Mutating a nanobody against an Anaerostipes nitroreductase family protein

The target was a nitroreductase family protein from Anaerostipes: MNRVMISEKAKTVFDVISSRRSCRAYQEKDIPDEELNLILAAGRMAPSGGNSKTARVIVFLREDIITELESRVQYEFAGMLYKEGMYKSLYSTIKKAREKNLHFTYGAPVLILLANKKEYENRIADCAVMAENMMIAAASLEIGSCYVNQVHWLSDNVYIRNFLEMYGLEKDEDICASLILGYPDQAFGDRIDRGNKTLIYK

The starting nanobody, numbered sequentially along its chain, was: QVQLQESGGGLVEAGGSLRLSCLGSGLTGPFHERGWFRQAPGKEREFVASIDKETGDTNYADSVKGRFTISRDNAKNTVYLQMSSLKPEDTAVYYCAGSSSARSQVWGQGTQVTVSS

Predicted complex (target, then binder):
């Protein structure tokens, strides 16, 4: 009876996946263009529904642009009231915004927004798969990342849209996913697979 | 549907007091939080205070803690903002807001508060 052997390539991939953690503290060190381009290429190689490839990638490297977007996001969430609800993350976002302490990029030097067509049914899924590819590629380069939703949650907000349209968001697009990148300024323990419930029928 | 109407604004000297009222109508659904926001000329709108309609839990901006008190009268569908120890920097248009269980937030028309030095 033969045992399944795990190749070095397979071991490397699982090690990278296991090492990826959500990073919420970043060094001020910039990501070199060569490494950023590898991460972006990984995203572009993600599958899409029906091979549509309608997703677009908007990359912010300039601190002034990122800071202005953060300020607008904080302003809009600070104007919201709490709702009885299911989203603890939304409640926390509003609370931090009211305290003028909502910094959803955590000081990361790179913010990536993933836009797609509003009427495309797989718009969010395609962008989420692109973002995951980018985060895995970043982990392989020892670059930290975090999936962030604040801009997606405000994708139909006029004040946010007016800003983003200055930077290439099209009127027929939504921000469907976003992530931040930077060298980590925090330590991580090993990721423990605690498992989602899985049903296997043999 | 849901409409909010503010009243009680006006001109007051520094150190004085005012009481703002926010009358709500069309509040037949789960209308969970009511609040006050303000906007001074040339400045961004900012949060002032909120109250949970059901629990009575309150929240205040740091700039008004100890000076402003939010309260409710559920029978009258009214929320009050008692403002004491007013300062010139409290000068603003004050807006009442209410959230529904749906996705929308409703704003009133605003009432002017002017604090003279």
């Amino acid at each position: 009876m033969n045992r399944v052997m795990i190749s070095e390539k397979a071991k490397t991939v699982f090690d990278v996946i296991s090492s990826r953690r959500s990073c919420r503290a970043y060094q001020e060190k910039d990501i070199p263009d060569e490494e950023l381009n590898l991460i972006l290429a990984a995203g572009r190689m993600a599958p899409s529904g029906g091979n549509s490839k309608t997703a677009r990638v908007i990359v912010f490297l300039r601190e002034d642009i990122i800071t202005e977007l953060e300020s607008r996001v904080q302003y809009e969430f600070a104007g919201m009231l709490y709702k009885e609800g299911m989203y603890k993350s939304l409640y926390s976002t509003i609370k931090k915004a009211r305290e003028k302490n909502l910094h959803f990029t955590y000081g990361a030097p790179v913010l990536i927004l993933l836009a797609n067509k509003k009427e495309y049914e797989n718009r969010i899924a395609d962008c989420a798969v692109m973002a995951e590819n980018m985060m895995i590629a970043a982990a392989s380069l020892e670059i930290g990342s975090c999936y962030v939703n604040q801009v997606h949650w405000l994708s139909d907000n006029v004040y946010i849209r007016n800003f983003l349209e200055m930077y290439g968001l099209e009127k027929d697009e939504d921000i469907c996913a976003s992530l931040i990148l930077g060298y980590p300024d925090q330590a991580f323990g090993d990721r423990i697979d605690r498992g989602n419930k899985t049903l296997i029928y043999k | 549907q849901v409409q909010l109407q503010e009243s009680g604004g006006g001109l007051v000297e520094a150190g004085g007091s005012l009481r703002l009222s926010c009358l709500g109508s069309g509040l037949t659904g789960p209308f969970h939080e009511r609040g006050w926001f303000r906007q001074a000329p040339g400045k961004e709108r900012e949060f002032v205070a909120s109250i949970d309609k059901e629990t009575g839990d309150t929240n205040y901006a740091d700039s008004v803690k100890g000076r402003f008190t939010i309260s409710r009268d559920n029978a009258k569908n009214t929320v009050y903002l008692q403002m004491s120890s007013l300062k010139p920097e409290d000068t603003a248009v004050y807006y009442c807001a209410g959230s529904s269980s749906a996705r929308s937030q409703v704003w009133g028309q605003g009432t002017q508060v002017t604090v003279s030095s």

Every structure here was predicted, and every effect came from comparing computed interfaces rather than from measurement.

The first variant changed the binder's glycine 35 to glutamine and serine 99 to leucine, and it was predicted to impair binding severely. Ser99, in CDR3, had rested against the target's Leu81 and Lys83 and hydrogen-bonded to the backbone of Tyr82, while Gly35, in CDR1, had grazed Leu81. The variant could not be placed reliably, perhaps because larger side chains lacked room beside that target loop. The starting design remained the incumbent, the best so far and the basis for further mutations.

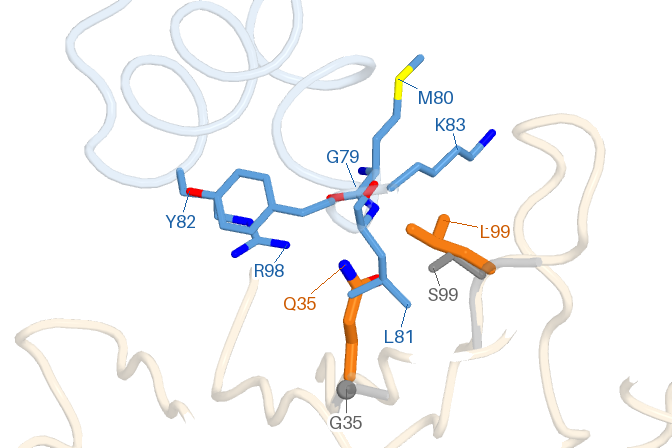
Serine 99 to leucine and glycine 35 to glutamine, overlaid on the earlier pose near target Leu81, Tyr82 and Lys83, with old side chains gray, new ones orange and target residues blue. Each close-up shows one of several predicted models, with close polar atoms joined by dashes; the text counts only contacts that most of the models share.

Next came serine 104 to alanine and glutamine 105 to asparagine, both in CDR3, which were predicted to impair binding. Ser104 had only brushed the target's Lys83, but Gln105 had hydrogen-bonded to the target backbone at Gly79 and Leu81 and packed against Met80 and Leu81. No dependable pose emerged. Asparagine keeps the amide but is one carbon shorter, so it may have fallen short of that backbone.

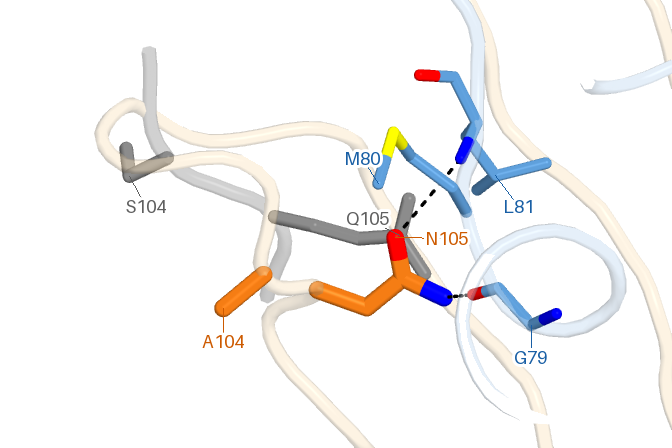
Glutamine 105 to asparagine and serine 104 to alanine, with target Gly79, Met80 and Leu81.

Changing serine 50 to aspartate in CDR2, with alanine 97 to arginine and glycine 98 to proline in CDR3, was predicted to impair binding greatly. All three small residues had lightly touched the target's Leu81, and Ser50 also its Arg98. The new arrangement was uncertain, but charges beside a leucine or a stiffened backbone could each have been costly.

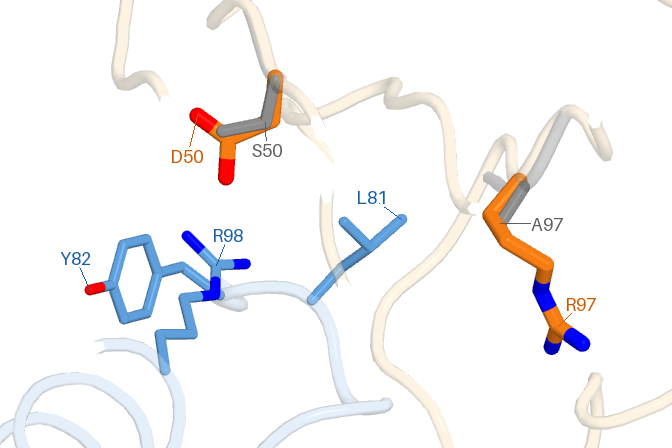
Serine 50 to aspartate and alanine 97 to arginine, overlaid near target Leu81, Tyr82 and Arg98.

Glutamate 33 to aspartate, in CDR1, together with glycine 98 to threonine was predicted to impair binding. Glu33 had lain against the target's Leu81 and Tyr82, hydrogen-bonded to the Tyr82 backbone and formed a salt bridge with the target's Arg98. There was no trustworthy pose to inspect, though a shorter acid might struggle to reach all those partners, and threonine might crowd Leu81.

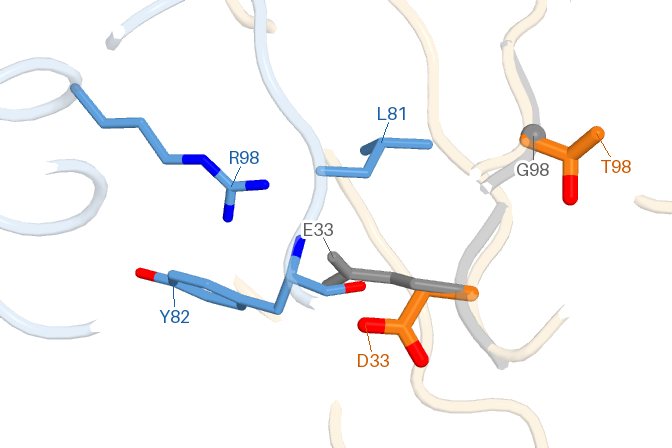
Glutamate 33 to aspartate and glycine 98 to threonine, overlaid near target Leu81, Tyr82 and Arg98.

The following variant took glutamate 33 to isoleucine and glutamine 105 to valine, and predicted binding was badly impaired. It found no convincing position on the target. Neither hydrocarbon side chain can form hydrogen bonds or a salt bridge, which suggested that hydrophobic packing could not replace the polar contacts.

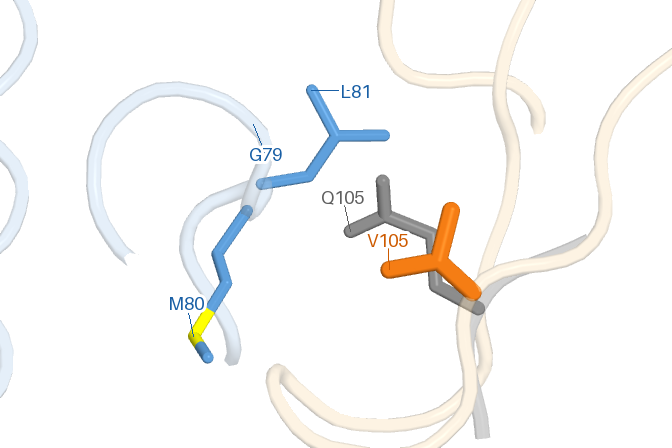
Glutamine 105 to valine, overlaid near target Gly79, Met80 and Leu81.

Glycine 98 to proline with serine 99 to glycine was predicted to impair binding sharply. Glycine at 99 removed the hydroxyl suited to bonding with the target's Tyr82 backbone, and proline constrained the binder beside the target's Leu81. Either might explain why the complex could not be modelled with confidence.

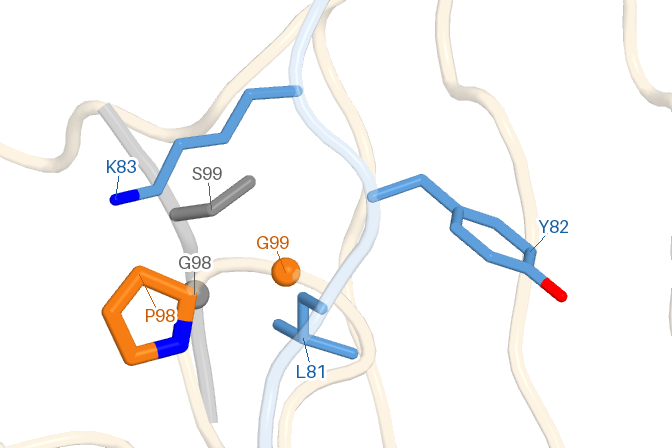
Serine 99 to glycine and glycine 98 to proline, overlaid near target Leu81, Tyr82 and Lys83.

Then serine 99 went to glutamine and glutamine 105 to leucine, a pair predicted to impair binding heavily. Both original residues had hydrogen-bonded to the target loop's backbone, and without them no reliable pose appeared. Leucine cannot supply such bonds, and glutamine may have been too long for serine's place.

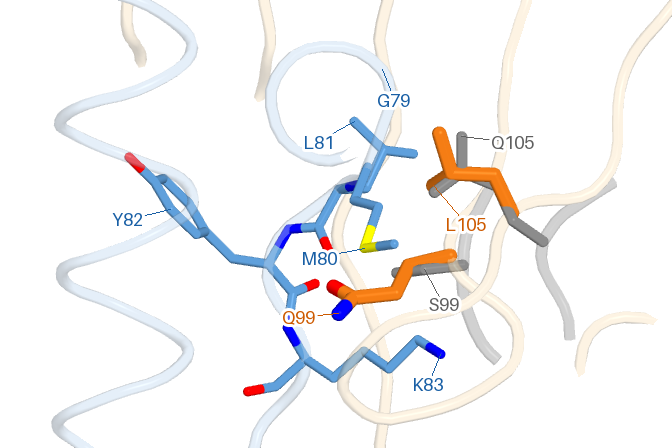
Glutamine 105 to leucine and serine 99 to glutamine, overlaid near target Gly79 through Lys83.

Glutamate 54 to aspartate in CDR2, with serine 101 to alanine in CDR3, was predicted to improve binding, and this variant became the incumbent. Neither position touched the target steadily before or after, so their own contacts did not explain the gain. Elsewhere, the binder's Phe31 settled against the target's Leu81 and Lys83, and framework Glu46 gained a salt bridge to the target's Lys100, while binder Ser99 lost its packing with Lys83. The effect may have been an indirect adjustment of the fit.

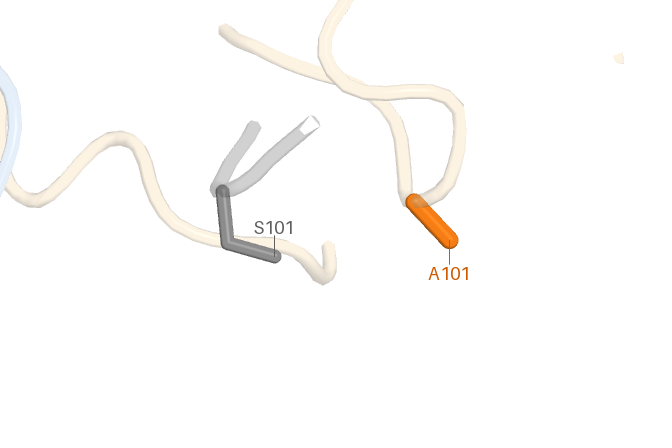
Serine 101 to alanine, with no target residue close enough to be drawn.

On that background, phenylalanine 31 to arginine in CDR1 and alanine 97 to glutamate were predicted to impair binding strongly. In the incumbent, both residues had leaned on the target's Leu81. The variant had no dependable pose, plausibly because two charged side chains made poor neighbours for a leucine.

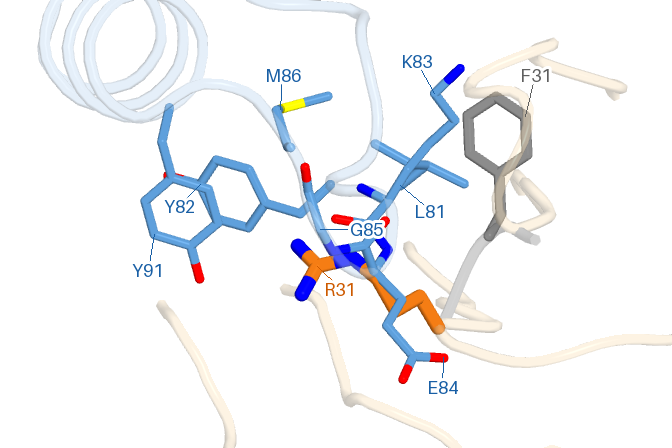
Phenylalanine 31 to arginine, overlaid near target Leu81, Tyr82, Lys83 and Glu84.

Arginine 34 to alanine in CDR1 and serine 104 to proline were predicted to improve binding, and both were carried forward. Position 34 still only skimmed the target's Leu81, and Pro104 just reached its Lys83. The larger changes lay nearby: binder Ser99 packed against Leu81, and Ala101 gained packing and a backbone hydrogen bond with the target's Glu84, while binder Phe31 lost its packing. Proline may have steadied CDR3, but neither mutation was tested alone.

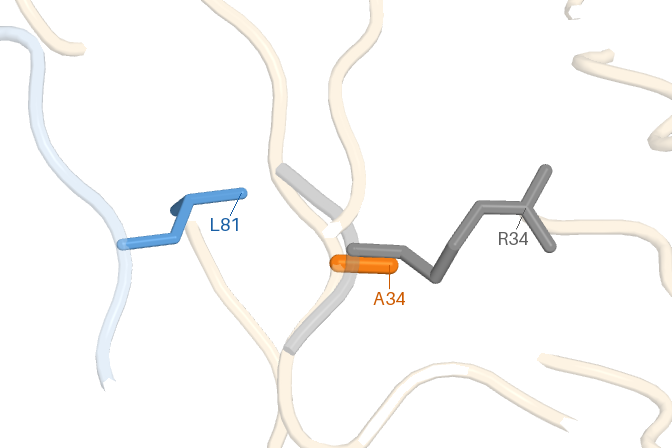
Arginine 34 to alanine, with target Leu81.

Another variant combined serine 99 to tyrosine, alanine 101 to asparagine and arginine 103 to glutamine, all in CDR3, and was predicted to impair binding severely. Tyr99 did make contacts, bonding to the target's Leu81 backbone and lying against Leu81 and Lys83. But position 101 let go of the target's Glu84, position 103 lost its faint touch on Lys83, and the binder's His32 came away from target Tyr82, Lys83 and Glu84. The bulky ring may have gained its contacts at its neighbours' expense.

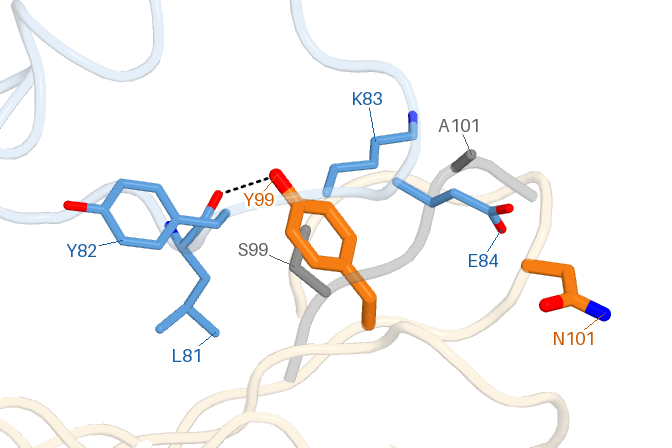
Serine 99 to tyrosine and alanine 101 to asparagine, with target Leu81 through Glu84.

With glutamate 33 to aspartate, alanine 101 to serine and arginine 103 to leucine, predicted binding was greatly impaired. Asp33 kept only its packing against the target's Tyr82, losing Leu81, the backbone hydrogen bond and the Arg98 salt bridge, which suggested that glutamate's length mattered. Position 101 also lost the target's Glu84, and binder Glu46 its bridge to Lys100, so the blame could not be assigned to one mutation.

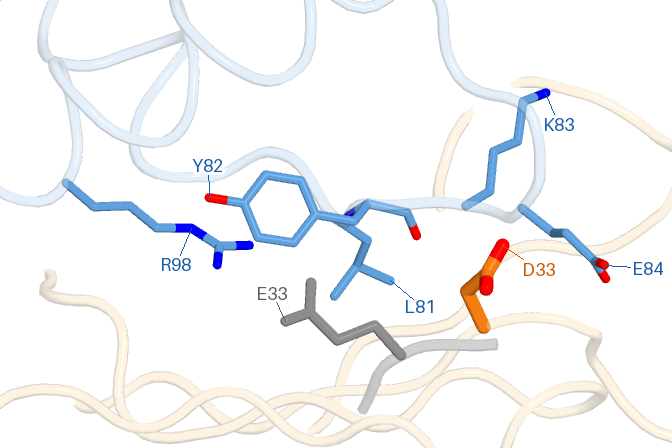
Glutamate 33 to aspartate, with target Leu81, Tyr82 and Arg98.

Histidine 32 to tyrosine in CDR1, aspartate 52 to leucine in CDR2 and arginine 103 to glycine were predicted to improve binding, giving a new incumbent. Tyr32 covered the target's Tyr82, Lys83 and Glu84 as histidine had, and Leu52 brushed Tyr82. Gly103 made a backbone hydrogen bond to Lys83, perhaps helped by glycine's flexibility and the removal of a positive charge near that lysine. Binder Ser99 gained a bond to the Tyr82 backbone, although Ala101 lost its hold on Glu84 and the binder's Asp54 came close to that like-charged residue. The credit belonged to the three mutations as a set.

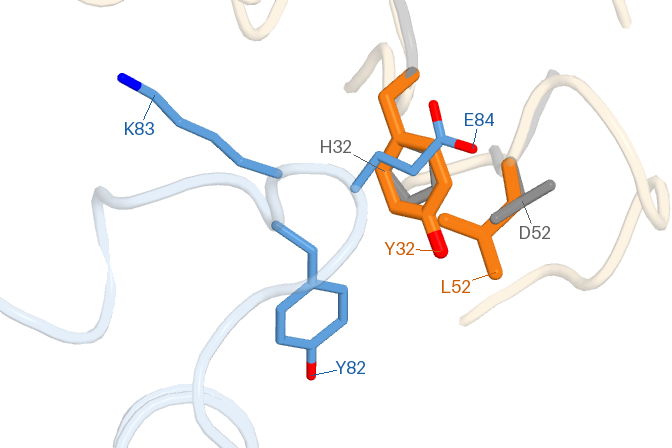
Histidine 32 to tyrosine and aspartate 52 to leucine, with target Tyr82, Lys83 and Glu84.

Aspartate 54 to histidine with glutamine 105 to threonine was predicted to impair binding by a wide margin. His54 removed the like-charge pairing with the target's Glu84 but hardly touched it. Thr105 still met the target's Leu81, yet lost Met80 and both backbone hydrogen bonds, a loss that probably outweighed any electrostatic relief.

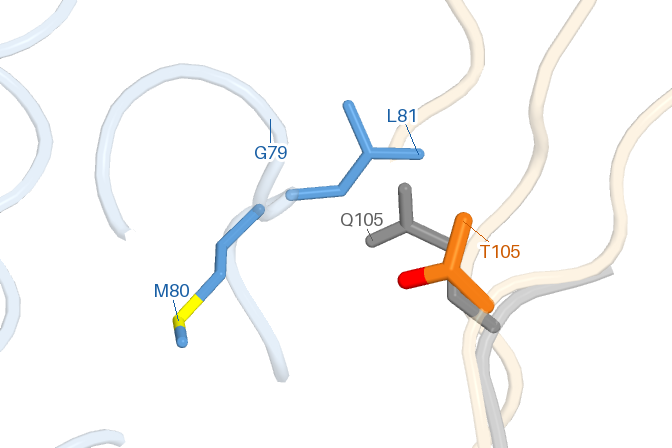
Glutamine 105 to threonine, with target Gly79, Met80 and Leu81.

Tyrosine 32 to isoleucine, glycine 35 to tyrosine and serine 99 to tyrosine were predicted to impair binding drastically. They removed a ring that had spanned the target's Tyr82 to Glu84 and put two rings where small residues had flanked its Leu81. No credible pose resulted, so crowding remained only a likely explanation.

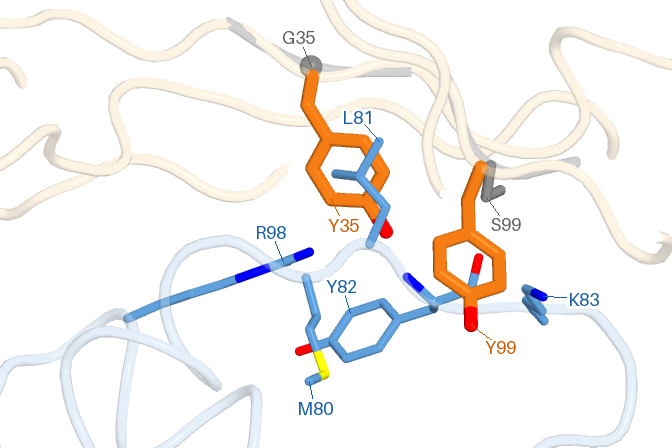
Serine 99 to tyrosine and glycine 35 to tyrosine, overlaid near target Leu81, Tyr82 and Lys83.

The best design overall carried Tyr32, Ala34, Leu52, Asp54, Ala101, Gly103 and Pro104. It had a confidently modelled interface and was predicted to bind far better than the start: QVQLQESGGGLVEAGGSLRLSCLGSGLTGPFYEAGWFRQAPGKEREFVASILKDTGDTNYADSVKGRFTISRDNAKNTVYLQMSSLKPEDTAVYYCAGSSAAGPQVWGQGTQVTVSS

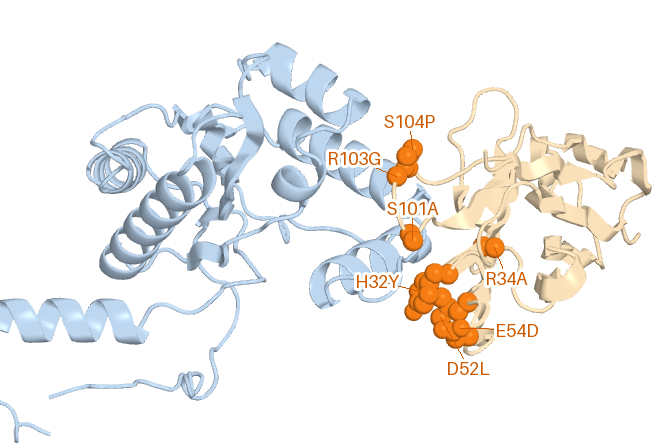
The final complex, with the target pale blue, the binder pale orange and side chains that differ from the start as orange spheres.

What the predictions favored was a binder that gripped the target from Gly79 to Glu84, with polar side chains of suitable length meeting its backbone. That meant glutamine at binder position 105, a small serine at 99 and glutamate at 33, which also paired with the target's Arg98. A ring at 32 lay across the loop, and glycine at 103 added a backbone bond. In the binder's framework, Phe37 covered target Gly79 and Leu81, Glu44 and Arg45 met target Tyr75, and Glu46 paired with target Lys100. Binder Phe47 packed against Arg98, while Ser50 hydrogen-bonded to it.

Because mutations always came in groups, these preferences were inferences. The predictions argued against shortening or removing the polar groups at 33 and 105, resizing 99, and putting bulk or charge at 35, 97 or 98, beside the target's Leu81. The variants they favored kept that core and changed the residues around it.